Researcher: The target's sequence ends in an isoleucine, which sits between the heavy and light chains of an antibody Fv. The target is a putative restriction endonuclease from Actinomycetes, or possibly one domain of it.

Target: MPIHTRRHGRVQGGERDRTLERRCYARAGIPLYLLCDRELETVTLHSEPGSNDYRTVLSVTYGKSLLLPEPFGFELETADLI

Starting antibody: VH: EVQLVQSGAEVKKPGSSVKVSCKASGGTSNFYAISWVRQAPGQGLEWMGVIIPQLGYADYAQKFQGRVTITADESTSTAYMELSSLRSEDTAVYYCARKEYLSGGKDGFYWGQGTLVTVSS VL: NFMLTQPHSVSESPGKTVTISCTRSSGSIGSNYVQWYQQRPGSAPTTVIYRDSNRPSGVPDRFSGSIDSSSNSASLTISGLKTEDEADYYCQSFDSSAGLQVFGGGTKLTVL

Computed backbone of the complex, before any changes:
């Protein structure tokens, strides 16, 4: 899959665990990493995987649209992510 | 043009489970969400949960957490909703609703015909 | 958590215009997009408005949606009423704090 989705607030593990997971995905060359954060009420897209971590980050408030870049090329309605 | 066909009506006893299917035909999008919405007799619409198969993402209304499971089989273009520990108040018509994300265009919106689930002793 | 309140019923004559309101009880109506669904008797719902004011393909332009921040409400307006418009209408919006899609109670439109 060209995208991995992580939920915060439903999966045990702190900020350190989330950062380690994200970096593993970036090193594996997974193009997109999506973090759904119920505590902050944000959806964060990490993109452009580098050698250690993703190089680009974009956050929107839950309920707002988030552009998924190629290969998707459309606005994801974050309200569909609950 | 997408058409959603749901499985047939079911009569269930309290305490049992039901699994409703929702098969899509004619879809052109590789990215979509399937929501499940129910309607008790004479009542309004109630959201149950959603699946976005391309994200590996499913979640449910708190009211149904622990009793509902929503899954999808992309190879057959079929989504499923399973509700366990049925009670008489779960008697309703269950609908699937599909939102297709289309690059550069309007999103597509489609509803299944509904599946009546009757829970009676 | 918020509720969406709709009038229980509205009626109007063919050819006229009707507006169905959808009032959000707490927080701003503008925080999340509002959808509208039509359900004819004995039938499944259909989507008639999404993202406050957009019509899906096949929905006539006599259906329109709007947001009023001052009354904290959304409205569905149907002009040139036809007898086929007789249906239940539901508004819906996302509740980010509760993590769920909230439906209004529905409005029965009678075309007399």
């Amino acid at each position: 899959m060209p995208i991995h989705t992580r939920r915060h607030g439903r999966v045990q593990g702190g900020e350190r665990d989330r950062t380690l997971e994200r970096r593993c995905y970036a090193r594996a060359g997974i193009p997109l990493y999506l973090l759904c954060d119920r505590e902050l009420e944000t959806v964060t897209l990490h993109s452009e995987p580098g050698s250690n971590d993703y190089r680009t980050v974009l956050s929107v408030t839950y309920g707002k649209s988030l552009l998924l870049p190629e290969p998707f090329g459309f606005e994801l309605e974050t309200a569909d992510l609950i | 043009e997408v058409q959603l066909v749901q499985s047939g009506a079911e009569v269930k006893k309290p305490g049992s489970s039901v699994k409703v299917s929702c098969k899509a035909s004619g879809g052109t999008s590789n990215f979509y969400a399937i929501s499940w919405v129910r309607q008790a007799p004479g009542q309004g619409l109630e959201w149950m949960g959603v699946i976005i198969p391309q994200l590996g993402y499913a979640d449910y209304a708190q009211k149904f957490q622990g009793r509902v499971t929503i899954t999808a089989d992309e190879s057959t273009s079929t989504a499923y909703m399973e509700l366990s520990s049925l009670r008489s108040e779960d008697t309703a018509v269950y609908y699937c609703a599909r939102k297709e994300y289309l690059s550069g265009g309007k999103d597509g919106f489609y509803w299944g015909q509904g599946t009546l689930v009757t829970v009676s002793s | 958590n918020f509720m969406l309140t709709q009038p229980h019923s509205v009626s109007e004559s063919p050819g006229k215009t009707v507006t169905i309101s959808c009032t959000r009880s707490s927080g701003s109506i503008g925080s999340n997009y509002v959808q509208w669904y039509q359900q004819r008797p004995g039938s499944a719902p259909t989507t008639v408005i999404y993202r406050d004011s957009n019509r899906p393909s096949g929905v006539p332009d006599r259906f329109s949606g709007s947001i009023d921040s001052s009354s904290n409400s959304a409205s569905l307006t149907i002009s040139g009423l036809k007898t086929e418009d007789e249906a239940d209408y539901y508004c819906q919006s996302f509740d980010s704090s509760a993590g769920l899609q909230v439906f209004g109670g529905g409005t029965k439109l009678t075309v007399l």

How do the two meet?

Modeller: That isoleucine, I82, rests against H:W47, H:D59 and L:F94. H: and L: mark the heavy and light chains, target residues have no prefix, and numbering is sequential along each chain. Nearby, the acidic E77 and D80 pair with L:R51 and H:K99, while H:F31 covers a hydrophobic patch including F72, F74 and L76. All structures and binding changes here are computed predictions, not experimental observations.

Researcher: What happens with H:K99→N in CDR-H3 and L:A98→Y in CDR-L3?

Modeller: The pair is predicted to destabilize the complex greatly. H:K99 has a salt bridge to D80, while L:A98 has no consistent contact. A short, neutral asparagine cannot replace that charge pair, but the variant has no reliable modelled placement, and neither swap can be blamed alone.

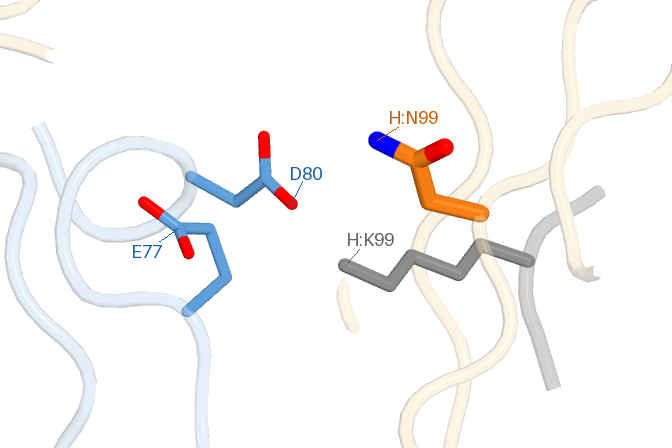
H:K99→N is shown with E77 and D80, the old side chain in gray, the new in orange and target residues in blue. Dashes in these pictures mark polar contacts in a single prediction; the discussion ignores those that don't recur across predictions.

Researcher: What about L:Q101→R in CDR-L3?

Modeller: It scores far above the start and becomes the running best. Glutamine hydrogen-bonds to the backbone of A79, whereas arginine reaches the backbone of I82. Its positive charge plausibly suits a corner holding both D80 and the end of the modelled chain. Elsewhere, H:L55 gains contact with L76 and H:K99 settles against D80, although L:F94 leaves Y62 and G63.

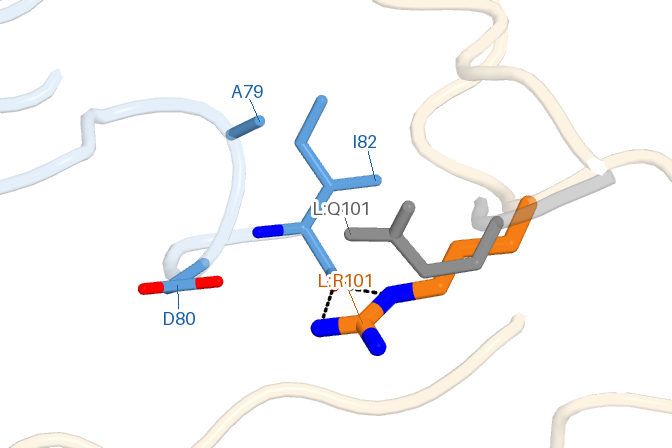
L:Q101→R is shown with target residues A79, D80 and I82.

Researcher: And H:A58→T in CDR-H2 together with L:R101→Q?

Modeller: That variant scores far below the running best. H:T58 keeps alanine's backbone hydrogen bond to R7. The restored glutamine touches I82, but its hydrogen bond returns to A79. Undoing the arginine's gain could explain the drop, so we learn little about threonine.

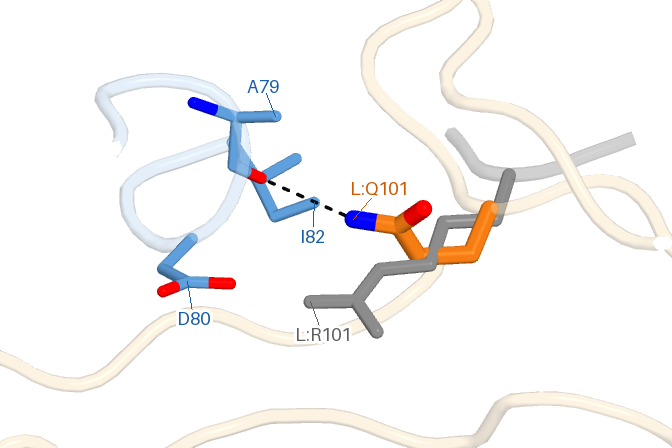
L:R101→Q appears beside target residues A79, D80 and I82.

Researcher: How does L:R101→F fare alone?

Modeller: It is predicted to weaken binding sharply. The ring lies against A79 but cannot replace arginine's hydrogen bond to I82, and H:L55 loses its contacts with T5 and L76. Hydrophobic bulk seems a poor substitute for a charged donor here.

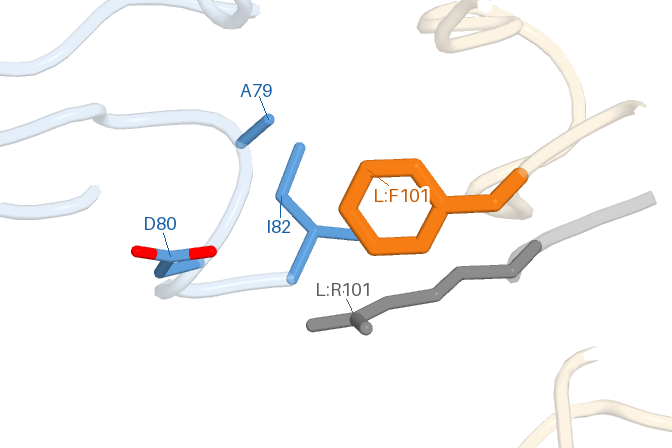
Target residues A79, D80 and I82 are drawn around L:R101→F.

Researcher: What does L:A98→L do in the same loop?

Modeller: It scores below the running best. Alanine only grazes R38, and leucine finds no lasting partner. Some contacts form elsewhere, but H:W47 loses I82 and L:S96 loses its hydrogen bond to E41. The larger side chain may disturb the loop while adding nothing itself.

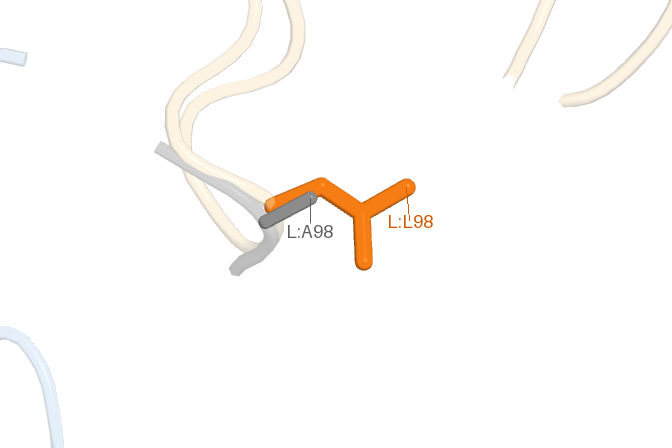
L:A98→L is shown with no target residue near enough to draw.

Researcher: And H:Y57→M in CDR-H2?

Modeller: This swap is predicted to destabilize the complex. Methionine preserves tyrosine's packing against T5, R7 and L81, but loses the hydrogen bond to the L81 backbone. That suggests the position benefits from a polar tip as well as a hydrophobic body.

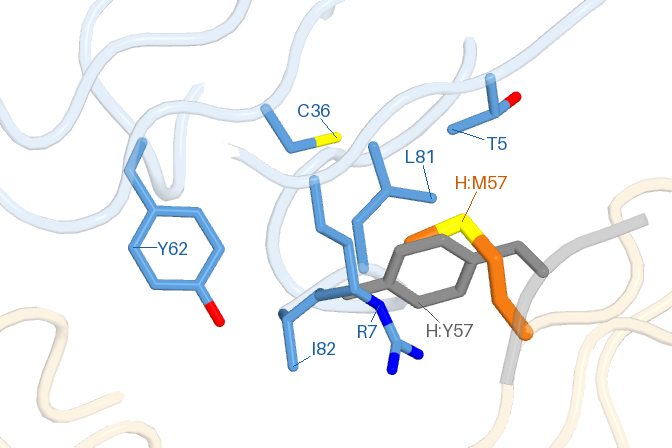
H:Y57→M appears with target residues T5, R7, C36, Y62, L81 and I82.

Researcher: What about H:V50→W in CDR-H2 with H:Y101→E in CDR-H3?

Modeller: Together they score far below the running best, and no dependable arrangement emerges. H:Y101 lies against F74, L76 and E77, hydrogen-bonding to D80 and the E77 backbone, so glutamate would bring negative charge beside two acids. Tryptophan might also crowd D80, L81 and I82, which valine just brushes. Either swap could be responsible.

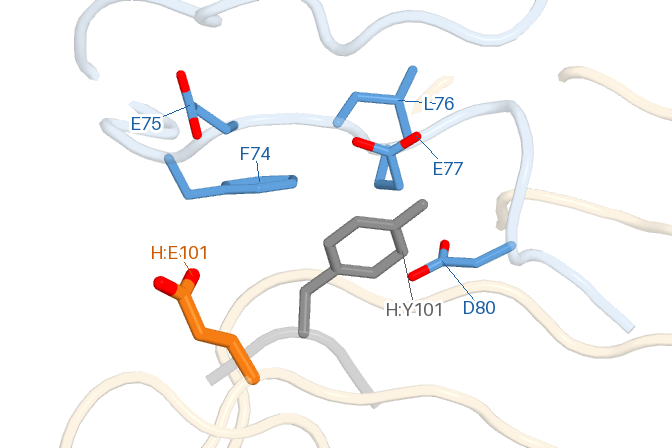
H:Y101→E is shown with target residues F74, E75, L76, E77 and D80.

Researcher: How do L:L100→I and L:R101→S fare in CDR-L3?

Modeller: They are predicted to weaken binding greatly. Leucine only skims I82, while arginine hydrogen-bonds to its backbone. Serine lacks arginine's reach and charge, which is a plausible cause, but the new contacts are too uncertain to read and isoleucine's share is unknown.

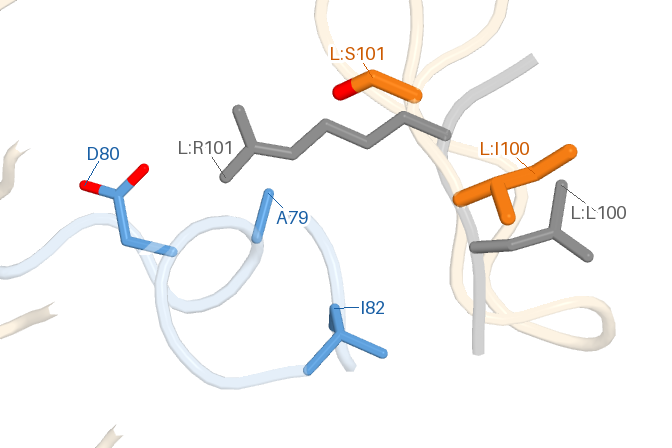
L:R101→S and L:L100→I appear with target residues A79, D80 and I82.

Researcher: And H:V50→L with L:R101→Y?

Modeller: This variant scores far below the running best. Leucine meets D80 and I82 more closely than valine does. Tyrosine touches I82 and hydrogen-bonds to D80 and the A79 backbone, but the bond to I82 is gone. New contacts may not repay the lost positive charge, though leucine could also contribute to the drop.

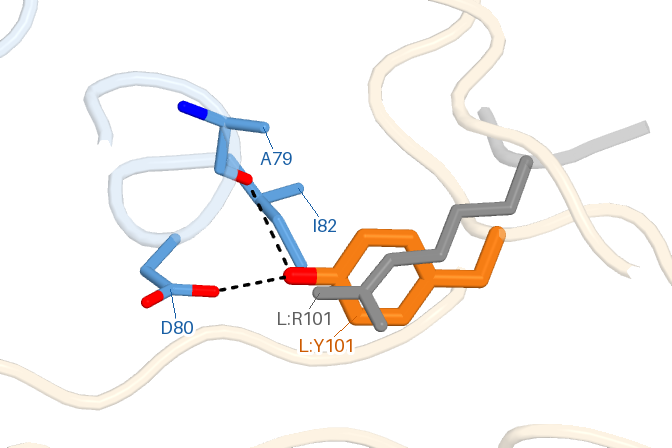
L:R101→Y is drawn beside target residues A79, D80 and I82.

Researcher: What comes of H:Q54→N and H:D59→P, both in CDR-H2?

Modeller: Predicted binding is about unchanged, so neither is kept. Asparagine rests on M1, which glutamine only brushes. Proline trades aspartate's contact with R7 and salt bridge to R38 for packing against I82. The antibody also shifts on the target, so gains and losses may cancel across the interface.

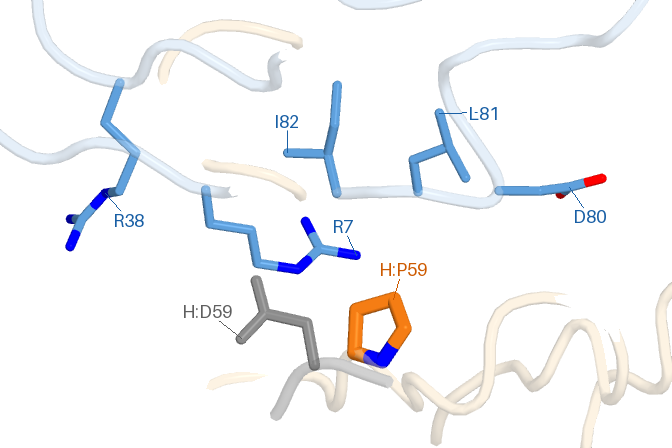
H:D59→P is shown with target residues R7, R38, D80, L81 and I82.

Researcher: What about L:S97→F in CDR-L3?

Modeller: It scores about level with the running best, and serine stays. Phenylalanine lies against E39 and E41, whereas serine scarcely reaches E41. A nonpolar ring probably gains little from covering acidic residues that favor water.

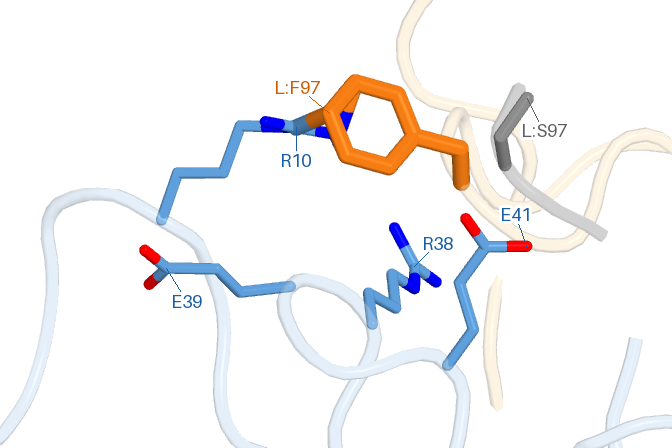
L:S97→F appears with target residues R10, R38, E39 and E41.

Researcher: And H:G56→W in CDR-H2 with L:G99→L in CDR-L3?

Modeller: The pair is predicted to stabilize the complex, and both swaps join the running best. Each glycine makes only glancing contact. Tryptophan now covers P2 and I3, while leucine fits against R38, Y62 and I82. Both plausibly bury surface that glycine leaves open, though their contributions cannot be separated.

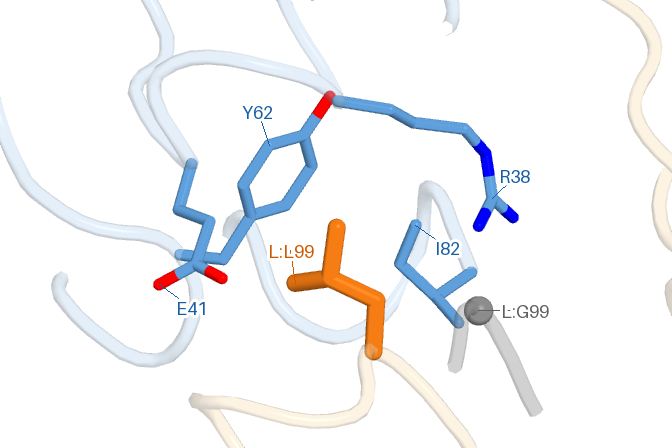
L:G99→L is drawn with target residues R38, E41, Y62 and I82.

Researcher: What follows from L:N32→T in CDR-L1 with L:L99→D?

Modeller: The predicted stability hardly moves, and the running best stands. Threonine loses asparagine's faint contact with G63. Aspartate gives up leucine's packing on Y62 and I82, but stays against R38 and forms salt bridges with R10 and R38. Since the position borders both hydrophobic and basic groups, charge pairing may substitute for packing.

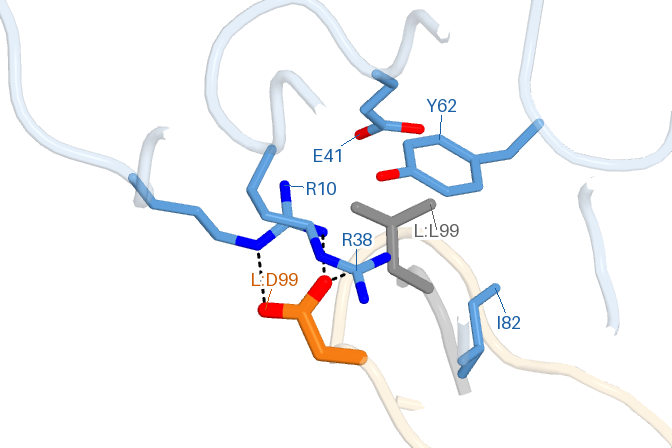
L:L99→D is shown with target residues R10, R38, E41, Y62 and I82.

Researcher: How does H:V50→K fare alone?

Modeller: It is predicted to destabilize the complex severely. Where valine makes only light contact, lysine presses on D80 and hydrogen-bonds to the backbones of D80 and I82. Meanwhile, H:W47 loses I82 and H:Y57 loses C36. Crowding is a possible cause, consistent with the tryptophan and leucine variants here, though each of those carries a second swap.

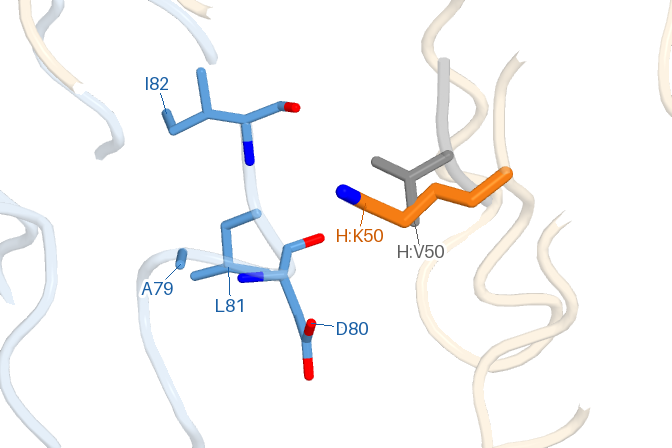
H:V50→K appears beside target residues A79, D80, L81 and I82.

Researcher: And L:F94→V in CDR-L3?

Modeller: It scores about the same as the running best and is not carried forward. Phenylalanine touches Y62, G63, A79 and I82, while valine keeps only I82. The contacts do not explain why that loss costs so little.

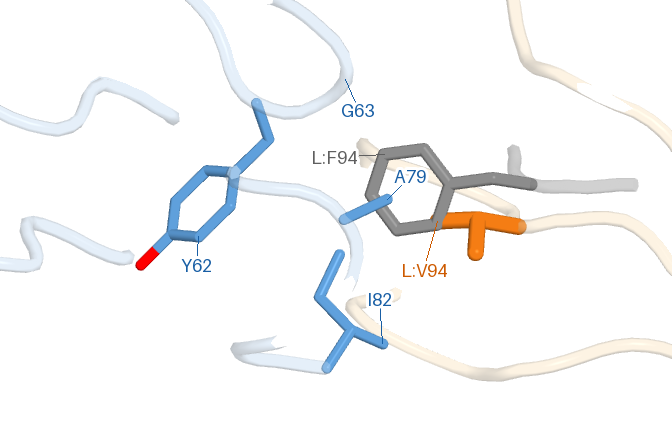
L:F94→V is drawn with target residues Y62, G63, A79 and I82.

Researcher: What does H:D107→K do in CDR-H3?

Modeller: It is predicted to strengthen binding and becomes the running best. Aspartate has no stable partner, whereas lysine lies along E77 and forms a salt bridge with it. L:R51 loses its packing on E77 but keeps its own salt bridge. Reversing the charge probably turns possible repulsion into attraction.

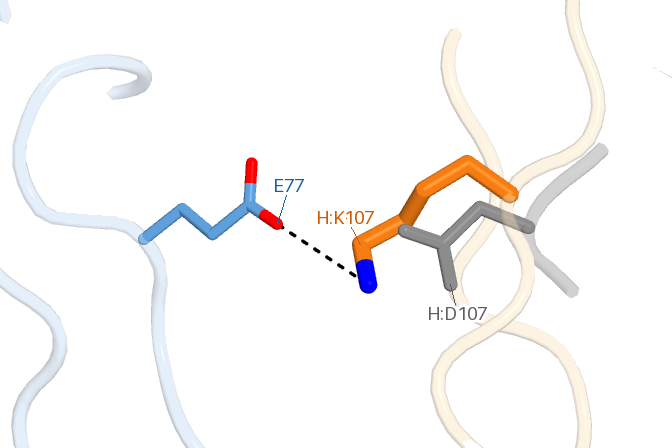
H:D107→K is shown with target residue E77.

Researcher: Which design comes out best overall?

Modeller: The one carrying H:G56→W, H:D107→K, L:G99→L and L:Q101→R. It scores far above the start, and its interface is predicted with confidence.

Final antibody: VH: EVQLVQSGAEVKKPGSSVKVSCKASGGTSNFYAISWVRQAPGQGLEWMGVIIPQLWYADYAQKFQGRVTITADESTSTAYMELSSLRSEDTAVYYCARKEYLSGGKKGFYWGQGTLVTVSS VL: NFMLTQPHSVSESPGKTVTISCTRSSGSIGSNYVQWYQQRPGSAPTTVIYRDSNRPSGVPDRFSGSIDSSSNSASLTISGLKTEDEADYYCQSFDSSALLRVFGGGTKLTVL

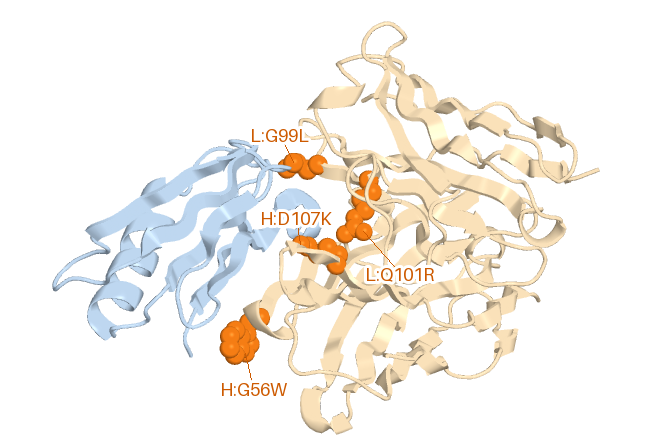
The whole final complex shows the target in pale blue, the antibody in pale orange and the side chains that differ from the start as orange spheres.

Researcher: So what does this target want from a binder?

Modeller: The predictions favor well-placed positive charge around the target's acidic end: H:K99 at E77 and D80, H:K107 and L:R51 at E77, and especially L:R101 beside I82. In the final model that arginine touches I82 without the earlier hydrogen bond, so its reach and charge may matter more than that particular bond.

They also favor tyrosines that both pack and hydrogen-bond, as H:Y57 and H:Y101 do, although only the former is swapped alone. H:F31 and H:L55 cover the hydrophobic patch around F72 and L76. Larger hydrophobic side chains at H:56 and L:99 help as a pair, and aspartate appears tolerable at L:99.

The predictions argue against uncharged replacements for L:R101, enlarging H:V50 or L:A98, and placing acids near E77 and D80. Extra contacts alone are not enough: the favored side chains match the local charge and fit the available space.